Substitutions in a minibinder against a bacterial methionine sulfoxide reductase

The surface that this minibinder covered on its target, a bacterial peptide-methionine (R)-S-oxide reductase, consisted mostly of loops, with some strand residues alongside. It mixed aromatic side chains with arginines, acidic residues and exposed backbone.

Target sequence: MKLTRRLLLAGAGFGIMSVRFGLPSTPVMAATGTFPVSHTKEEWQKILTADQYAVLREEGTERPFTSELLHEERKGNFSCAGCDQDAFASTTKFDSGTGWPSFWQPIEKSVIETEDTSFGTVRTAVSCSRCGGHLGHVFNDGPQPTGLRYCMNGVAMKFHSEAA

Starting binder, 83 residues: EKKFEKIQKKMKEINDEFDETKDVEKFIEDMMKAMAEARQYFKKRVEKAEREGNEEELEKAKRRKKAFKNDEEMIVKDYGKDL

The predicted pose of the binder on its target:
Amino acid sequence: MKLTRRLLLAGAGFGIMSVRFGLPSTPVMAATGTFPVSHTKEEWQKILTADQYAVLREEGTERPFTSELLHEERKGNFSCAGCDQDAFASTTKFDSGTGWPSFWQPIEKSVIETEDTSFGTVRTAVSCSRCGGHLGHVFNDGPQPTGLRYCMNGVAMKFHSEAA
Amino acid sequence: EKKFEKIQKKMKEINDEFDETKDVEKFIEDMMKAMAEARQYFKKRVEKAEREGNEEELEKAKRRKKAFKNDEEMIVKDYGKDL
Repeated sequence: MKLTRRLLLAGAGFGIMSVRFGLPSTPVMAATGTFPVSHTKEEWQKILTADQYAVLREEGTERPFTSELLHEERKGNFSCAGCDQDAFASTTKFDSGTGWPSFWQPIEKSVIETEDTSFGTVRTAVSCSRCGGHLGHVFNDGPQPTGLRYCMNGVAMKFHSEAA
Repeated sequence: EKKFEKIQKKMKEINDEFDETKDVEKFIEDMMKAMAEARQYFKKRVEKAEREGNEEELEKAKRRKKAFKNDEEMIVKDYGKDL
């Protein structure tokens, strides 16, 4: 049975290890699947800083008010730090008053949104569509025209200025 | 305003304390209190905007009040995993 062998490997590598061992340091919550950009764990660790890896590959959240991109207001694009795909244009950035870089709309097809459930609330996780790296969460407390707040970890992104 | 900037400064100070102590439980407690303080600040701004009929300010204050409520939950979920 094809399903039995796949379930055993997926369960052992994905869900069971995360839940069964209860280890606080290694939850694997990144989006699953095949992505155009893919690296081994060791390759990602060579490419990314420790802080980038903790967010992009381990679904960590940077502390509020620690991002260098929090007050970035120049014209340009914010790209995934893992694969350099543009994810947000500066024209969609707004000051949420919170401690994380915030955007009201992603660049088309740049992100994948995955439901993240817990007791009493549901969050929507946002990841890069090119490499699967975790970027942050989206909430419905944002401004017009979308009503959405893409609350992003600045360490998971890089800014590329449009003006020279 | 200056009141909100003081709350934001308090959040930055909580980060500095965490860098020294690594006390996750205190970080969560202090950050949740500061975010709740911000939420109450925007609750008062909603009430003021309603009295004055300022629709632009009302919409902005409502969004920020809701954002701090959502961020309180994010702190508990994301940092509480390590407890």

All structures and effects on binding described here came from computation, and none was measured. Each variant was compared with the reference, meaning the best design up to that point.

In the starting model, binder helices 1 and 2 met the target loop carrying Arg63, Pro64 and Phe65. Helix 3 ran across the target's Trp100 and Phe139, pairing aspartates with the target's Arg123 and Arg149.

Met35Val, in binder helix 2, was predicted to be severely damaging. The methionine had rested against the target's Pro64 and Trp100, whereas valine made no lasting contact with the target. A short, branched side chain probably could not reach these rings, and valine is also less suited to a helix.

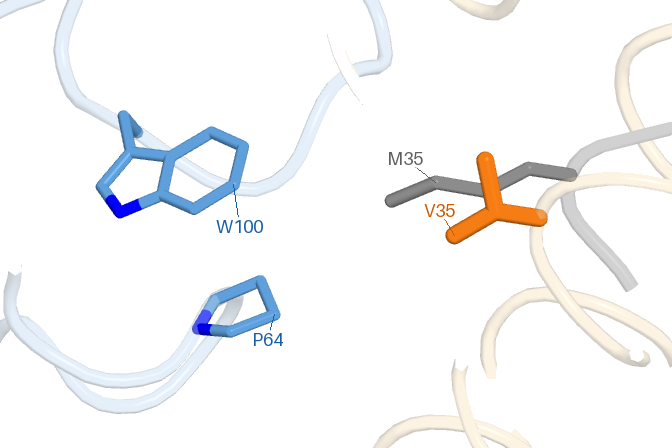
Met35Val beside target Pro64 and Trp100, with the old side chain in gray, the new one in orange and target residues in blue. The close-ups each come from a single predicted structure, whose polar contacts are dashed; the text goes by what most predictions agree on, which may be fewer bonds.

Phe27Ile, in the same helix, was predicted to be highly damaging. The phenylalanine had lain against target Arg63, and isoleucine lost that contact. The binder shifted, and its Met31 left target Pro64. A flat ring can lie along an arginine side chain, which may explain why hydrophobic character alone was not enough.

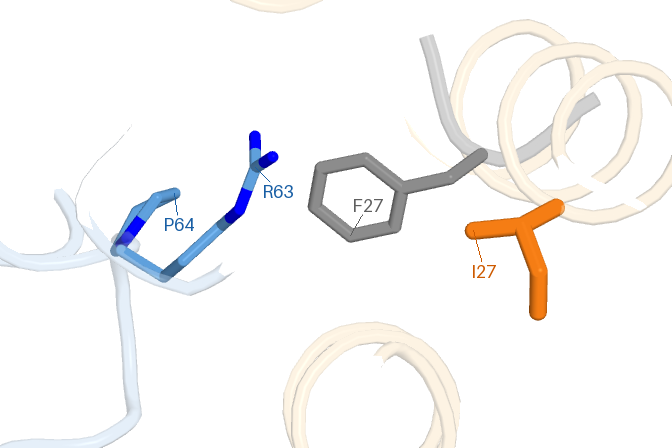
Phe27Ile with target Arg63 and Pro64.

In helix 3, the binder substitution Glu59Arg was predicted to be damaging. Neither side chain held a steady contact with the target, so the effect appeared indirect. Binder Arg63 and Ala67 gained contact with target Asp141, but binder Arg64 lost its bonds to target Asp95 and Ser96. Reversing a charge may have disturbed this already basic stretch of helix.

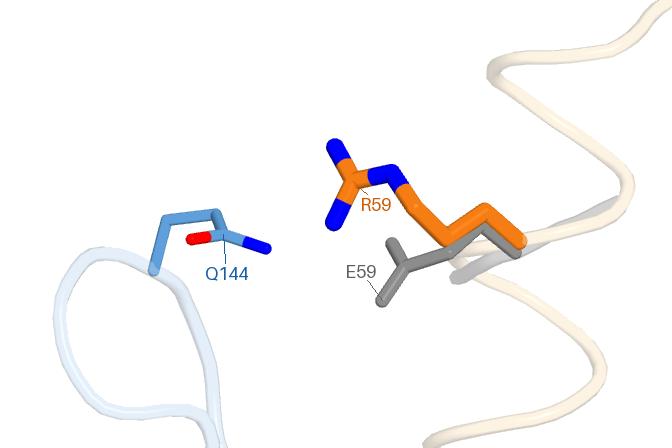
Binder Glu59Arg near target Gln144, with the old binder laid onto the new pose.

Tyr79Phe, in helix 3, was predicted to be advantageous. The tyrosine had hydrogen-bonded to the backbone of target Thr61 and Arg63. Phenylalanine gave up those bonds, stayed against Arg63 and added packing against Thr61. Elsewhere, binder Asp71 gained a hydrogen bond to target Thr98, while binder Arg64 lost its salt bridge to target Asp95. The ring perhaps seated better without a hydroxyl to accommodate. This variant became the reference.

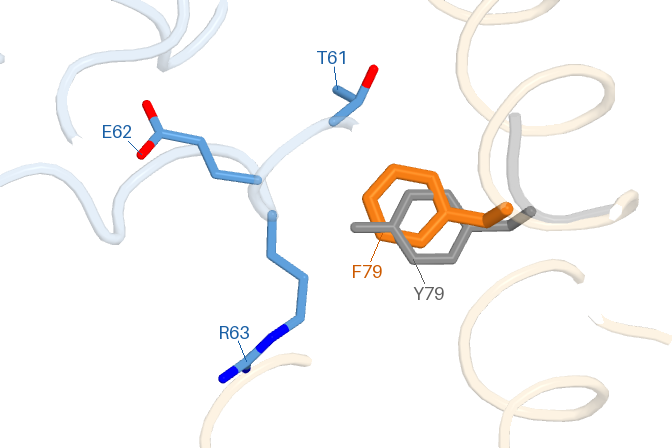
Tyr79Phe with target Thr61, Glu62 and Arg63.

Glu73Leu, also in helix 3, was predicted to be tolerated, with no appreciable change. The glutamate had only grazed target Thr121, and leucine found no steady partner, so the added hydrophobic surface apparently had nothing to cover. The substitution was not kept.

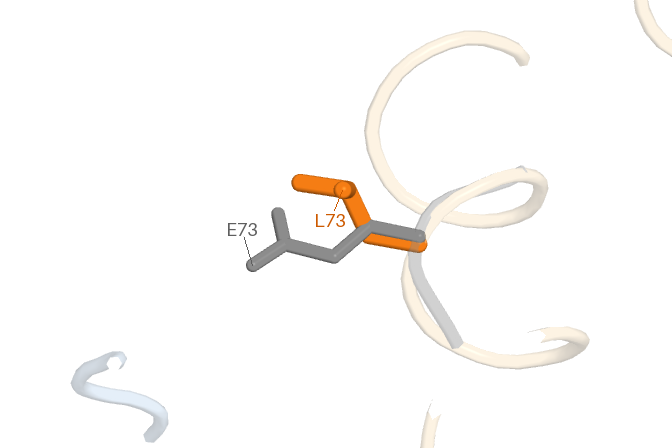
Glu73Leu, with the old binder superimposed on the new pose.

For Phe18Glu, in helix 1, the predicted effect was severely damaging. The phenylalanine had leaned on target Arg63. Although glutamate can pair with arginine, this variant could not be placed on the target reliably, leaving its contacts unknown. Loss of the ring's packing was a plausible cause.

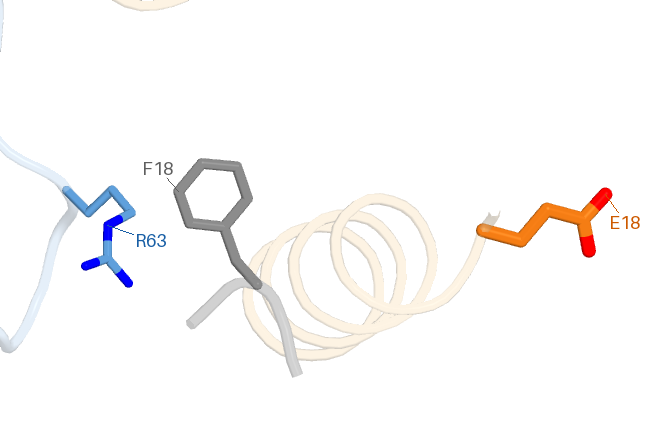
Phe18Glu near target Arg63, with the variant laid onto the earlier design's pose.

Met74Gln, in helix 3, was predicted to be tolerated and left the reference in place. Methionine had contacted the target's Trp100 and Phe139, while glutamine instead hydrogen-bonded to target Arg123. Because aromatic and charged groups lay close together here, a polar side chain of similar length could apparently trade one kind of contact for another.

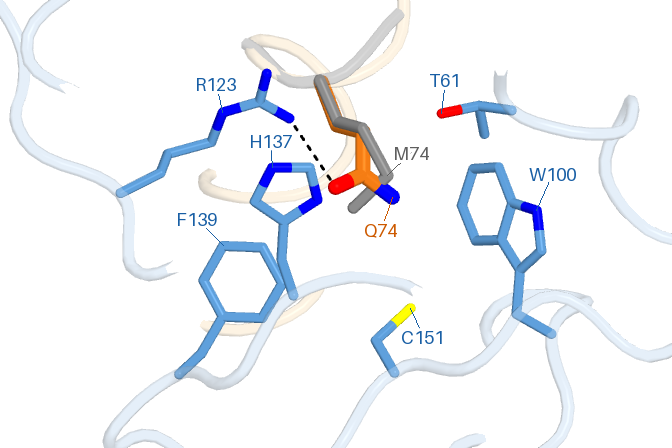
Met74Gln among target residues including Trp100, Arg123 and Phe139.

One helical turn along, Asp78Tyr was predicted to be strongly damaging. The aspartate had formed a salt bridge with target Arg123 and a hydrogen bond with target Thr61. Tyrosine still touched Thr61 and bonded to target His137, but the salt bridge was gone. Binder Met74 also left target Trp100, and binder Phe79 left Thr61. Both the lost charge and the added bulk probably contributed.

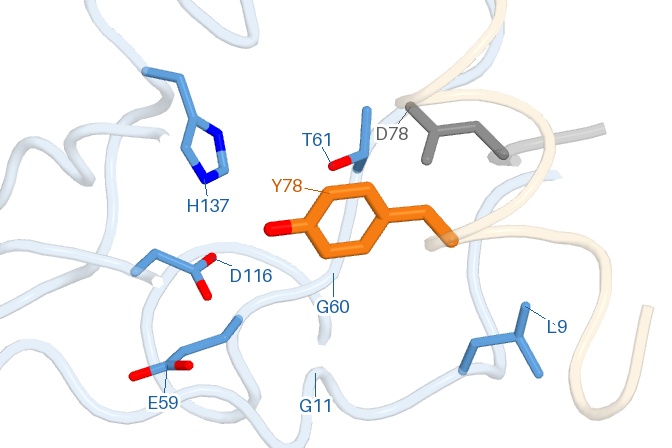
Asp78Tyr with nearby target residues, including Thr61 and His137.

Asp71Phe, in helix 3, was predicted to be very damaging. The aspartate had paired with target Arg149 and hydrogen-bonded to target Thr98. Phenylalanine packed against the target's Pro64, Phe65, Thr98 and Trp100 but could make neither polar interaction, and binder Met35 and Ile75 lost contact with Trp100. The new packing thus seemed to come at the expense of both a charge pair and existing packing.

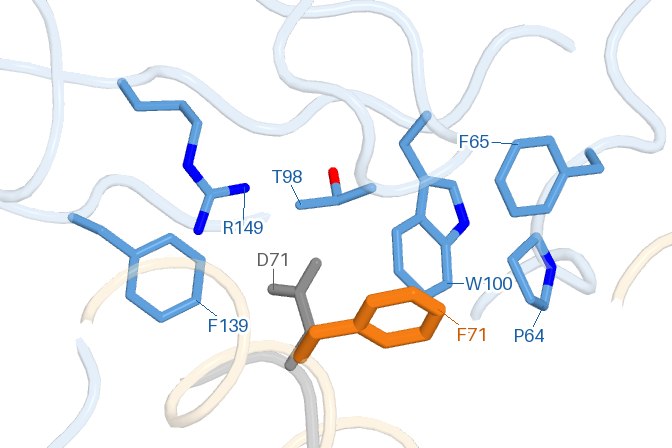
Asp71Phe amid target Pro64, Phe65, Thr98, Trp100, Phe139 and Arg149.

The Phe79Arg substitution was predicted to be severely damaging. Where the ring had rested on target Thr61 and Arg63, arginine made no stable contact, and binder Gln8 and Lys12 in helix 1 came away from target Phe65. Repulsion from target Arg63 was a likely factor. Together with the tyrosine result, this suggested a preference for an uncharged, nonpolar ring.

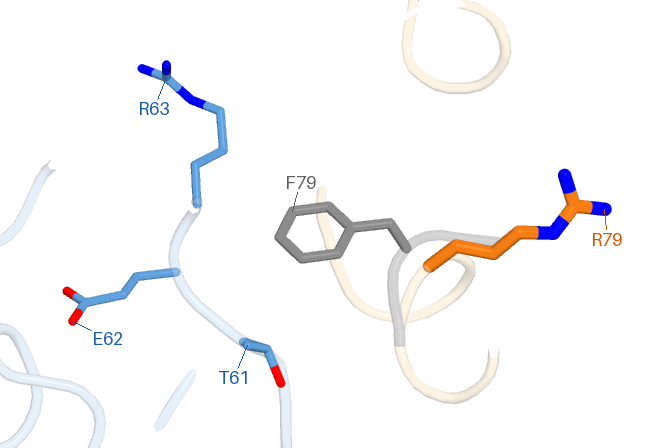
Phe79Arg beside target Thr61, Glu62 and Arg63.

Phe18Tyr was predicted to be tolerated, with essentially no net effect, and was not carried forward. Tyrosine preserved the packing against target Arg63, and binder Lys77 gained a hydrogen bond to the backbone of target Ser118. Set beside the glutamate variant, this implied that the ring mattered at position 18 and that a hydroxyl made little difference.

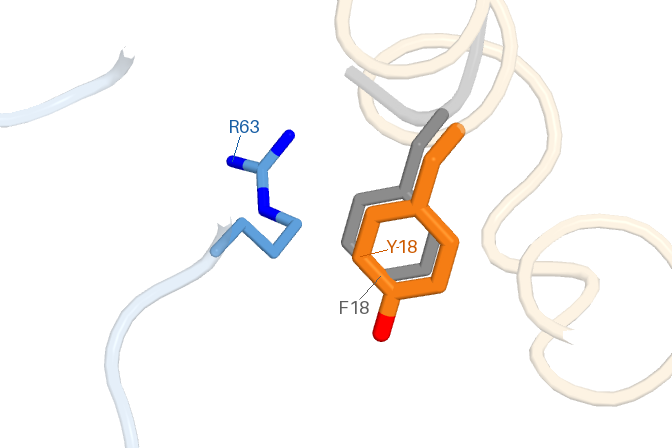
Phe18Tyr next to target Arg63.

With Ala67His, in helix 3, the predicted effect was highly damaging. Alanine had hydrogen-bonded through its backbone to target Arg149. Histidine replaced that bond with packing against Arg149 and bonds to the backbone of target Ser96 and Asp141. Meanwhile, binder Gln8 lost its bond to target Gly97, and binder Lys12 left target Phe65. The larger side chain may have gained its local contacts by unsettling helix 1.

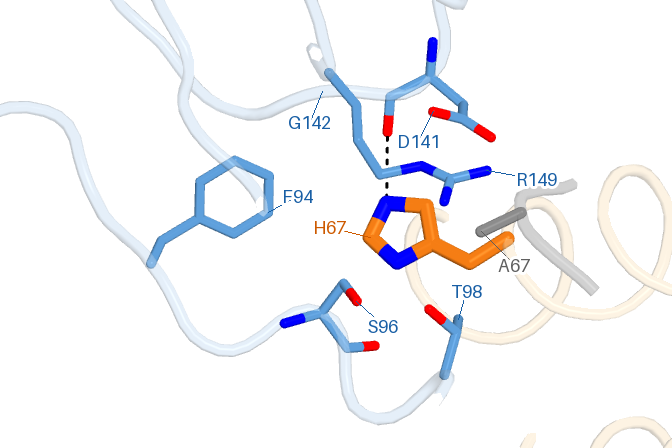
Ala67His among target residues including Ser96, Asp141 and Arg149.

Glu73Asn was predicted to be tolerated but brought no advantage, so the glutamate stayed. Asparagine likewise only brushed target Thr121, and binder Arg64 lost a hydrogen bond to the backbone of target Asp95 at no evident cost. As with leucine, position 73 appeared too peripheral to matter much.

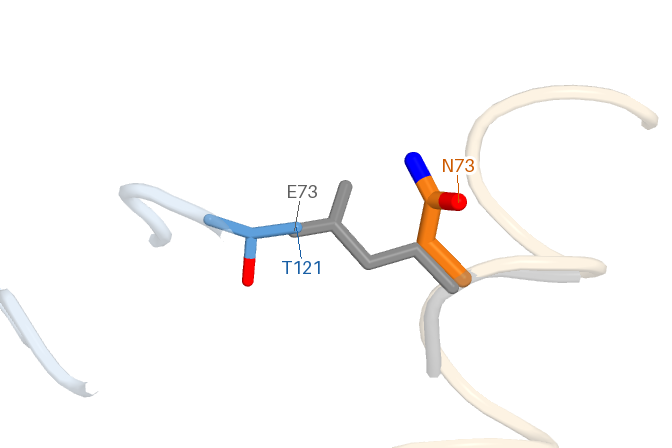
Glu73Asn near target Thr121.

In helix 1, Asn15Asp was predicted to be tolerated, roughly matching the reference without replacing it. Asparagine had hydrogen-bonded to target Arg63 and the backbone of target Pro64. Aspartate instead formed a salt bridge with that arginine and touched target Thr66. The charge pair seemed to offset the lost hydrogen bonds and no more.

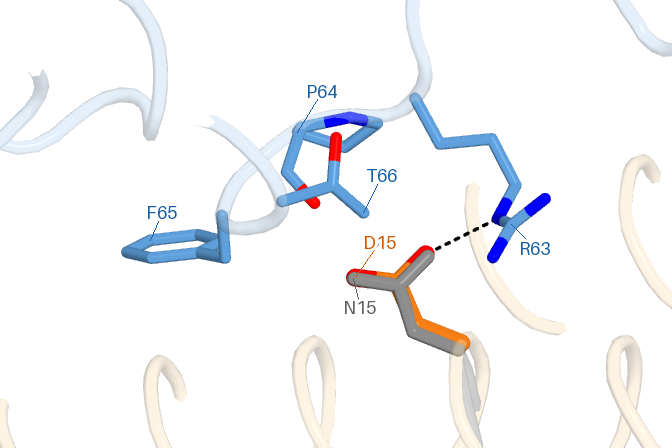
Asn15Asp with target Arg63, Pro64, Phe65 and Thr66, the old binder laid onto the new pose.

Arg64Lys, in helix 3, was predicted to be a tolerated, neutral exchange and was not retained. Arginine had bonded to the backbone of target Asp95 and rested on target Ser96, whereas lysine bonded to the Ser96 backbone. Binder Lys77 also lost contact with target Phe119. Either long, basic side chain could apparently supply a hydrogen bond to this loop.

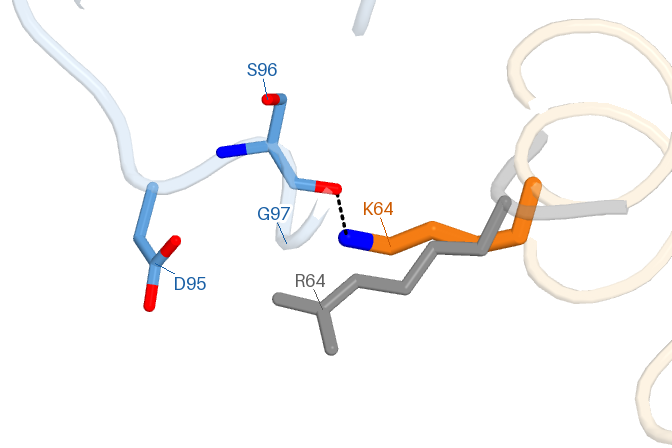
Arg64Lys beside target Asp95, Ser96 and Gly97.

Lys77Ile, in helix 3, was predicted to be advantageous. Lysine had packed against target Phe119 and Arg123, bringing its positive charge close to the arginine's. Isoleucine kept that packing and probably helped by removing the repulsion. Elsewhere, binder Arg64 regained its salt bridge to target Asp95, and binder Ala67 lost its backbone bond to target Arg149. This variant became the reference.

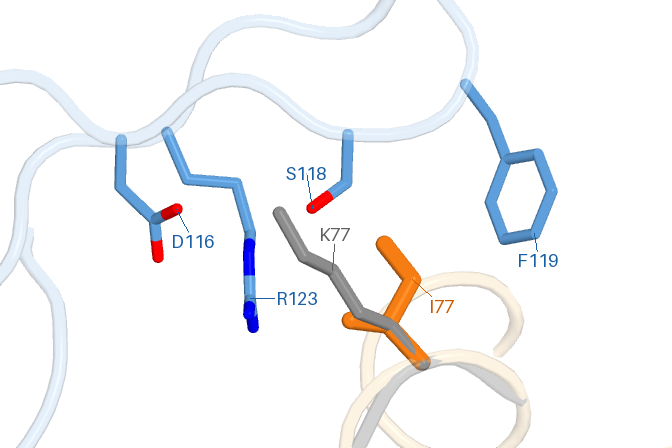
Lys77Ile with target Asp116, Ser118, Phe119 and Arg123.

The best design overall combined Tyr79Phe and Lys77Ile. It was predicted to be far better than the starting binder, and its interface was modelled with confidence.

Final binder sequence: EKKFEKIQKKMKEINDEFDETKDVEKFIEDMMKAMAEARQYFKKRVEKAEREGNEEELEKAKRRKKAFKNDEEMIVIDFGKDL

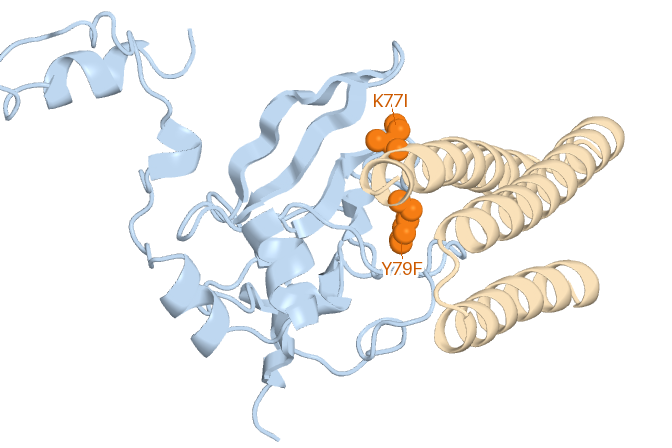
The whole final complex, with the target in pale blue, the binder in pale orange and the Lys77Ile and Tyr79Phe side chains as orange spheres.

Around target Arg63, the predictions favored aromatic rings on the binder: phenylalanine or tyrosine at position 18 and phenylalanine at 27 and 79, with either asparagine or aspartate at 15. They favored a long hydrophobic side chain at binder position 35 to reach target Pro64 and Trp100, aspartates at 71 and 78 to pair with target Arg149 and Arg123, and a nonpolar side chain at 77 against target Phe119 and Arg123. Binder position 67 did better small, while 64, 73 and 74 accepted the alternatives tried. The predictions argued against placing positive charge beside the target's arginines, removing the rings or shortening Met35, and exchanging the paired aspartates or Ala67 for bulky residues, even ones that made new contacts.